Biochemist: What surface of the target does the binder cover? The target is a CarD family transcriptional regulator from Lachnospiraceae, possibly just one domain of it.

Target sequence: MFQKGDYIVYGSSGVCEVEEIGPMDITGITKGKLYYTLSPFYSNGSRIYTPVDNDKIVMRSILSKEEAMELIEQIPEIEPLWVNDEKKREELYQQRIKTCSAVEWVKIIKTLFLRRKSRLDNGKQLASVDERYLKIAEDSLYGELAIVLGMKKEEVEPFIYDHINELALV

Starting binder, an 86-residue minibinder: GIKIKLVILDDEDSEELKKEVKELLKEIEEADKDDDEEVKKILVKLMVLILLFGISVRVDFDDNDEDEKEFMKMFSKFVKEYYKNQ

Structural biologist: It covers an exposed strand edge and the neighboring loops. The binder's second strand pairs with the backbone of target Arg47 and Tyr49, while its helices rest against target Met24, Ile26, Tyr35 and Tyr49. All structures and binding outcomes here are computed, not measured.

Biochemist: What verdict would you give R58E, in that pairing strand?

Structural biologist: Unfavorable; predicted binding goes down. Arg58 lies against target Ser46 and Ile48. Glutamate does too, even adding a hydrogen bond to Ser46, but elsewhere binder Leu9, Glu12 and Leu51 lose target Ile48, Lys56 and Met24, respectively. Arginine may help seat the wider interface. The starting design remains the incumbent, our best so far.

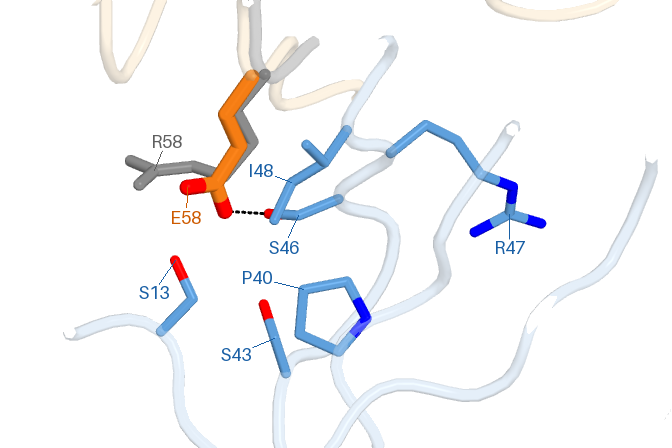
R58E near target Ser46, Arg47 and Ile48, with the old side chain gray, the new one orange and target residues blue. Only one of the repeated predictions is pictured each time, with dashes for its possible hydrogen bonds; some don't hold up in repeat predictions, and the text doesn't count them.

Biochemist: Is the variant with L9M and D60T a stronger or weaker binder than the incumbent?

Structural biologist: Neither; it is predicted to be about on par. In a binder loop, Met9 keeps leucine's contact with target Ile48 and also reaches Tyr10. In the strand, Thr60 hydrogen-bonds to target Ser46 as aspartate does. Both jobs are still done, and neither substitution is kept.

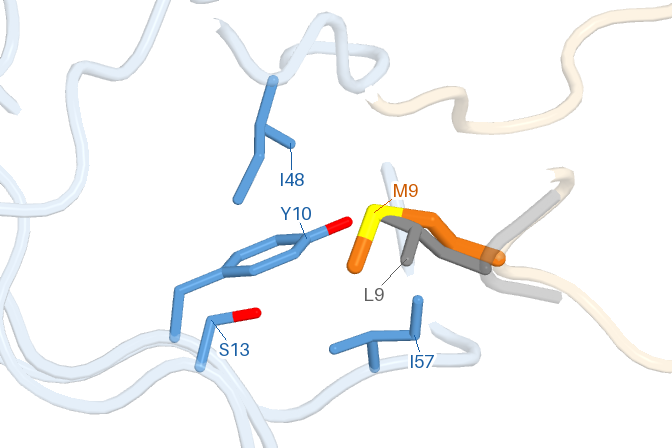
L9M beside target Tyr10, Ile48 and Ile57.

Biochemist: What's the binding verdict on L9Y?

Structural biologist: Indifferent, with no real change predicted. Tyrosine gives up target Ile48, settles against Tyr10 and Ile57, and hydrogen-bonds to Ser13. The site seems to accept various large side chains without rewarding the exchange, so Leu9 stays.

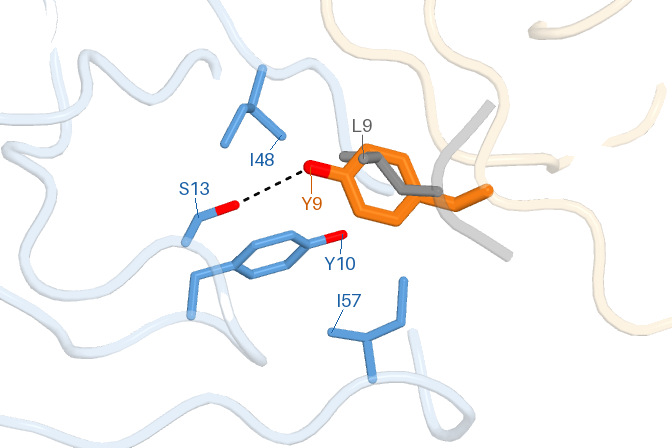
L9Y among target Tyr10, Ser13, Ile48 and Ile57.

Biochemist: How would you judge D10N, in the same loop?

Structural biologist: Neutral; computed binding is flat. Asp10 rests on target Lys56, and the uncharged asparagine touches both Lys56 and Ile57. The pose shifts, with binder Leu51 trading target Tyr35 for Tyr49. The charge looks dispensable in this design, but the incumbent stands.

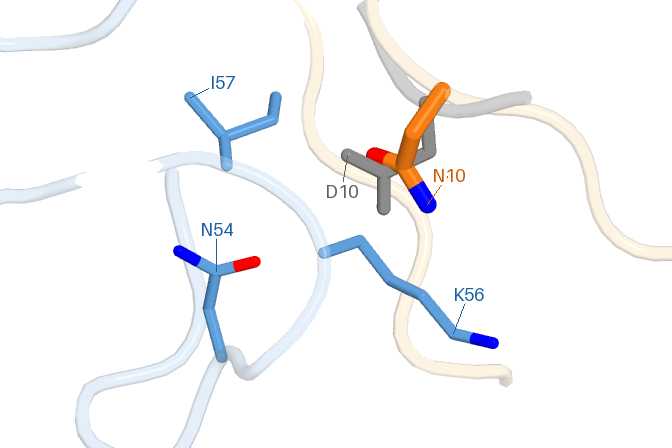
D10N near target Asn54, Lys56 and Ile57.

Biochemist: Does combining L9A and R58K make a stronger or weaker binder?

Structural biologist: Much weaker, by prediction, and we keep neither. Leu9 and Arg58 both lean on target Ile48, and the variant has no reliable docked arrangement. Shortening both may leave that hydrophobic side chain poorly covered, though I can't divide the blame.

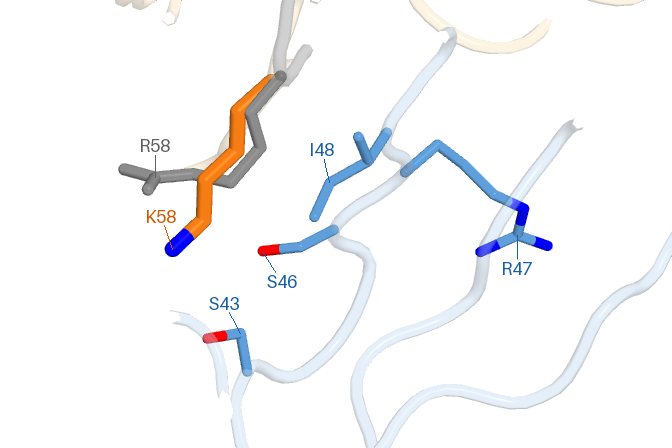
R58K with target Ser46, Arg47 and Ile48.

Biochemist: What's the verdict on G54V with N64Y?

Structural biologist: Strongly unfavorable: far weaker predicted binding, so both are dropped. Binder loop residue Gly54 only grazes target Lys33, Tyr35 and Pro51, while Asn64, in another loop, has no lasting contact. The variant cannot be placed with confidence. Valine might crowd the interface or strain a turn that suits glycine, but the tyrosine could also be responsible.

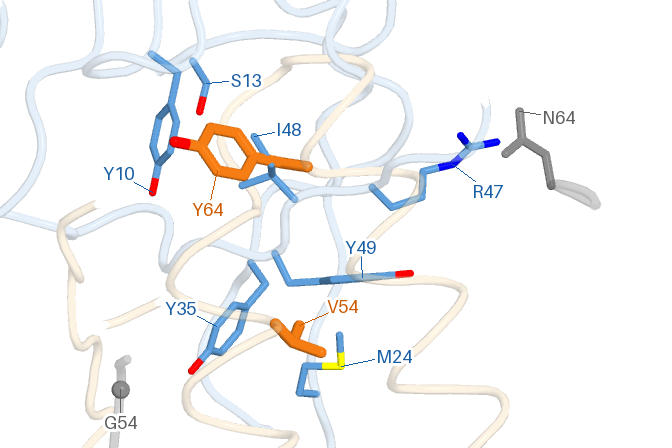
G54V and N64Y laid onto the earlier design's pose, with target residues including Tyr35, Arg47 and Tyr49.

Biochemist: What verdict would you give N64S alone?

Structural biologist: Neutral; expected binding is level, and Asn64 stays. Neither asparagine nor serine engages the target consistently. Tolerance of a small polar residue doesn't tell us whether bulky tyrosine fits, so the previous result remains unresolved.

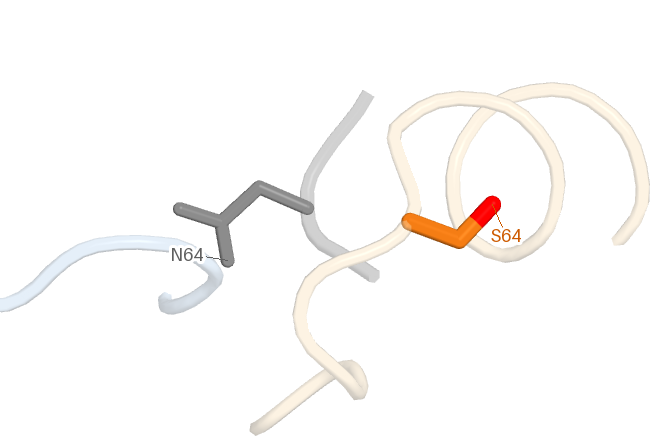
N64S, with the old binder laid onto the new pose and no target residue close enough to draw.

Biochemist: Is R58I stronger or weaker than the incumbent?

Structural biologist: Far weaker in the prediction. Arginine's contacts with target Ser46 and Ile48 give way to a complex with no dependable pose. Isoleucine generally suits strands, but it is short and branched. Taken with the other variants here, this suggests that arginine's reach and polar tip matter, so we retain it.

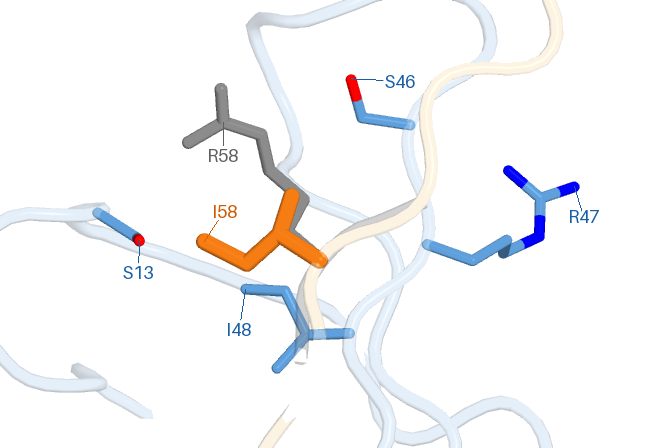
R58I near target Ser46, Arg47 and Ile48.

Biochemist: And the binding verdict on D10E with E15K?

Structural biologist: Indifferent; little change is predicted, and neither is adopted. The longer Glu10 forms a salt bridge with target Lys56 and touches Ile57, but binder Glu12 loses its own bridge to that lysine. One acid seems simply to replace another. Position 15, in the first helix, makes no sustained target contact either way.

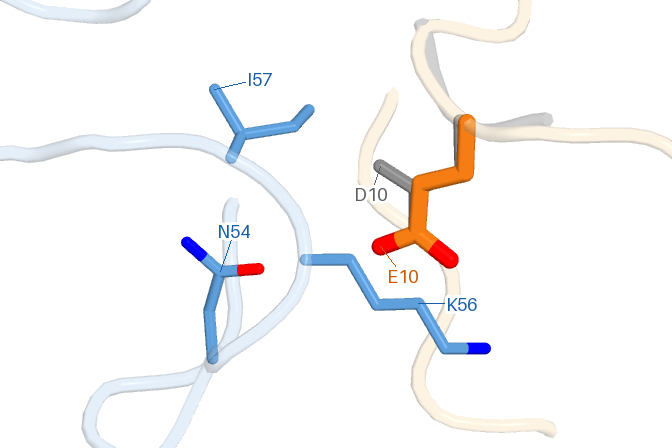
D10E beside target Asn54, Lys56 and Ile57.

Biochemist: How do you rate I55E?

Structural biologist: Favorable; predicted binding goes up. Ile55, in the loop before the pairing strand, only brushes target Tyr35 and Tyr49. Glutamate forms a salt bridge with target Lys56, while binder Glu12 loses its bridge there and Asp11 gains one to target Lys98. Replacing an underused hydrophobic group near a positive charge plausibly helps. This variant becomes the incumbent.

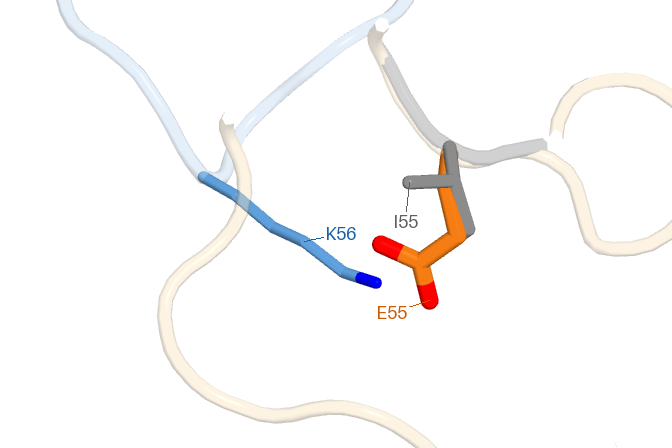
I55E with target Lys56.

Biochemist: On that background, is D10L stronger or weaker?

Structural biologist: Weaker, as modeled, so Asp10 stays. In this incumbent, aspartate lies against target Lys56 and forms a salt bridge with it. Leucine holds no contact, and the bridge from binder Asp11 to target Lys98 disappears too. Since asparagine and glutamate are tolerated in the starting design, the preference may be for polarity more than charge.

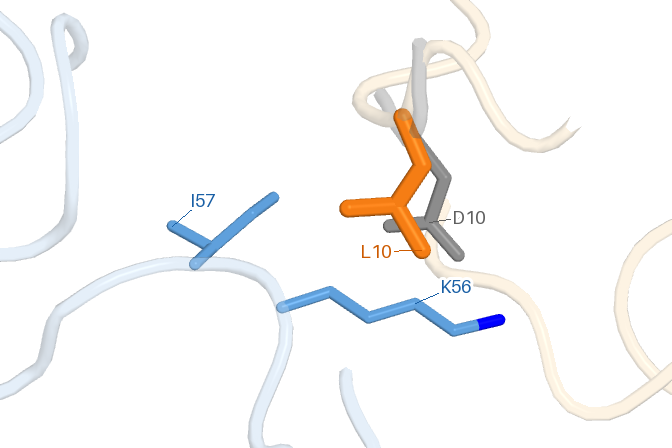
D10L near target Lys56 and Ile57.

Biochemist: What's the verdict on E68R with V79A, both in the third helix?

Structural biologist: Favorable: stronger predicted binding, and both go forward. Glu68 has a salt bridge with target Arg47, whereas Arg68 packs against it, bringing like charges close. Ala79 keeps valine's contact with target Ile26. Arginines can stack, and alanine favors helices and might let the target loop approach, but the contacts don't establish why the pair helps or which deserves credit.

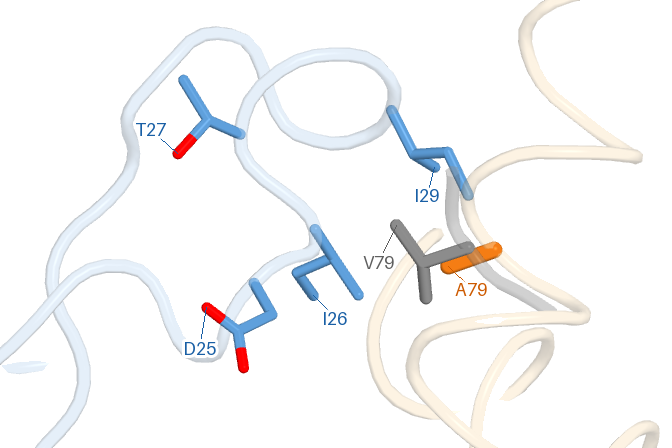
V79A beside target Asp25, Ile26, Thr27 and Ile29.

Biochemist: What would you say of M72S with S76T, in the same helix?

Structural biologist: Unfavorable; computed binding falls, and neither is kept. Met72 rests on target Tyr49, which the small serine no longer holds. Ser76 hydrogen-bonds to target Asp25, while threonine merely skims Tyr35. Binder Leu51 also loses target Ile26 and Tyr35, including its backbone hydrogen bond. Reduced hydrophobic packing is a likely cause, although the substitutions aren't separated.

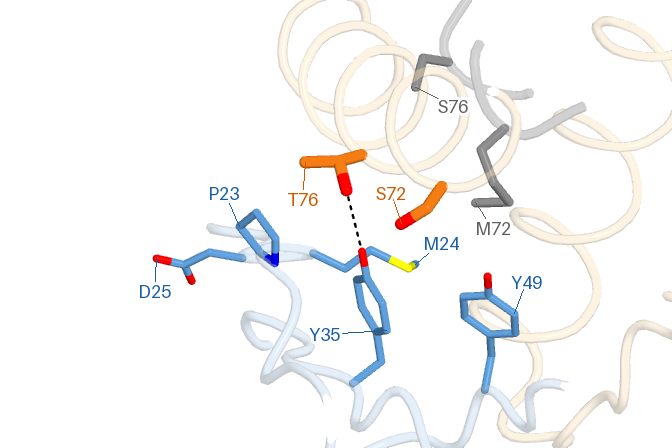
M72S and S76T with target Met24, Asp25, Tyr35 and Tyr49.

Biochemist: Is the variant with S56A and D63E stronger or weaker?

Structural biologist: Neither; predicted binding roughly matches the incumbent's, which stays. In the strand, Ala56 still touches target Thr50 but cannot make serine's hydrogen bonds to Tyr10 and Thr50. In the following loop, Glu63 rests on target Asn44 like aspartate. Binder Ala79 and Lys80 gain backbone hydrogen bonds with target Thr27, which may offset the loss.

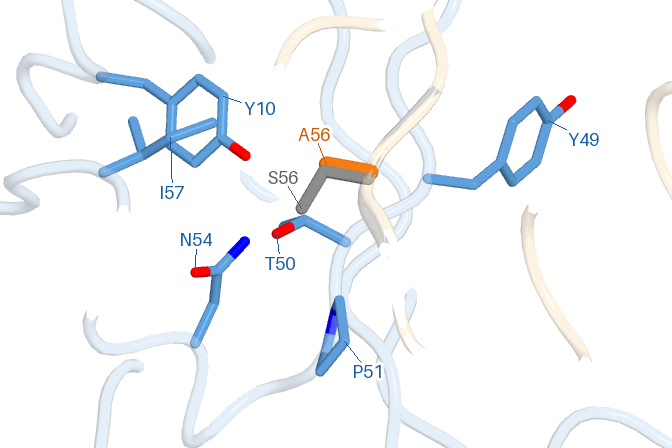
S56A near target Tyr10, Thr50 and Asn54.

Biochemist: What's the binding verdict on S76Q?

Structural biologist: Favorable, with stronger binding expected, making it the incumbent. Glutamine gives up serine's hydrogen bond to target Asp25 and only lightly meets Met24 and Asp25. Elsewhere, binder Leu52 reaches target Gly28, and Asp63 and Ala79 form backbone hydrogen bonds with target Asn44 and Thr27, respectively, while binder Phe61 loses target Gly45. The benefit is probably indirect, perhaps because glutamine suits a helix better than serine or threonine.

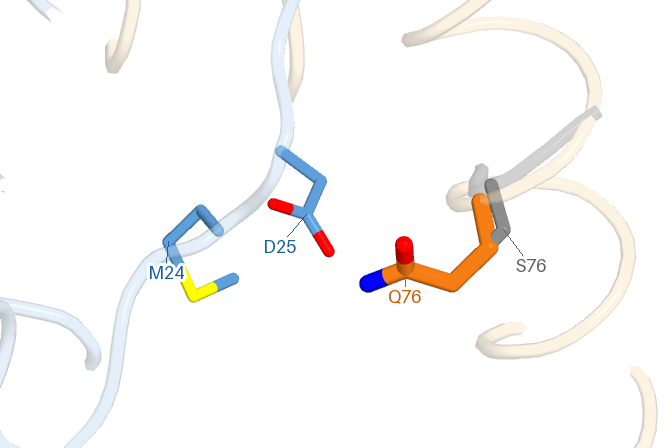
S76Q beside target Met24 and Asp25.

Biochemist: What verdict would you give E55M?

Structural biologist: Neutral; predicted binding holds steady, and Glu55 stays. Methionine loses the salt bridge to target Lys56 and scarcely reaches Tyr49 and Pro51, while binder Leu52 picks up target Ile29. So the bridge isn't essential here. The earlier gain from I55E may partly reflect removing a branched side chain, although the backgrounds differ.

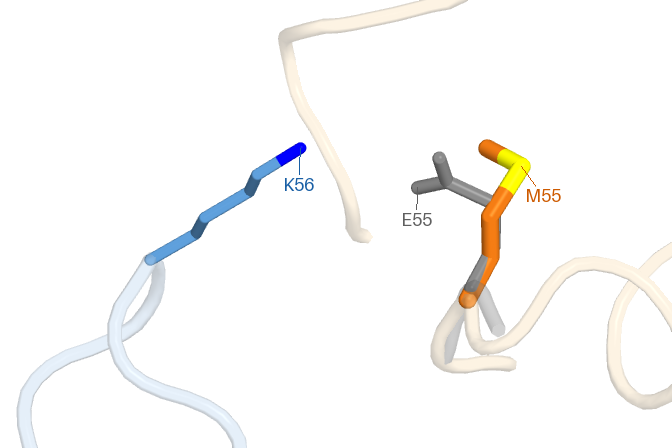
E55M with target Lys56.

Biochemist: Which design comes out best overall?

Structural biologist: The one carrying I55E, E68R, S76Q and V79A. Its modeled interface is confident, and it is predicted to bind far better than the start.

Its sequence is: GIKIKLVILDDEDSEELKKEVKELLKEIEEADKDDDEEVKKILVKLMVLILLFGESVRVDFDDNDEDRKEFMKMFQKFAKEYYKNQ

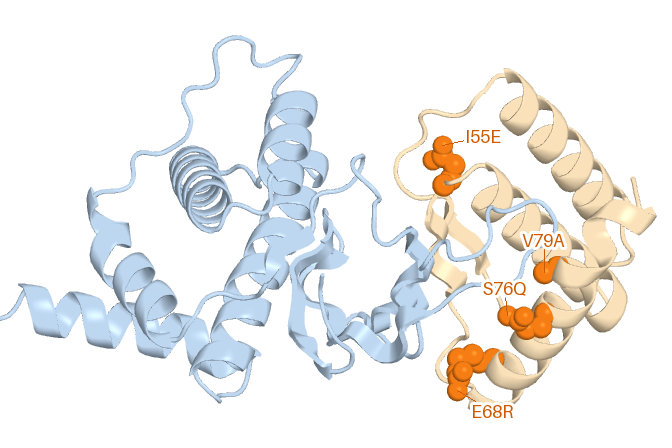
The whole final complex, with the target pale blue, the binder pale orange and side chains that differ from the start as orange spheres.

Biochemist: So what does this target want from a binder?

Structural biologist: The predictions favor a strand that pairs binder Val57 and Val59 with target Tyr49 and Arg47, with hydrophobic packing alongside. Binder Met47, Leu51 and Met72 cover target Tyr49, while Leu51, Phe75 and Ala79 meet target Ile26. Around target Ile48, they favor arginine at binder position 58 and a large side chain at 9.

At the binder's edges, they favor a polar residue at 10, flexible glutamate or methionine at 55, glutamine at 76, and Arg68 together with Ala79. They count against glutamate or isoleucine at 58, leucine at 10, and the pairs L9A with R58K, G54V with N64Y, and M72S with S76T. An added hydrogen bond or salt bridge is no guarantee of better predicted binding; how the whole strand and helices sit appears to matter more.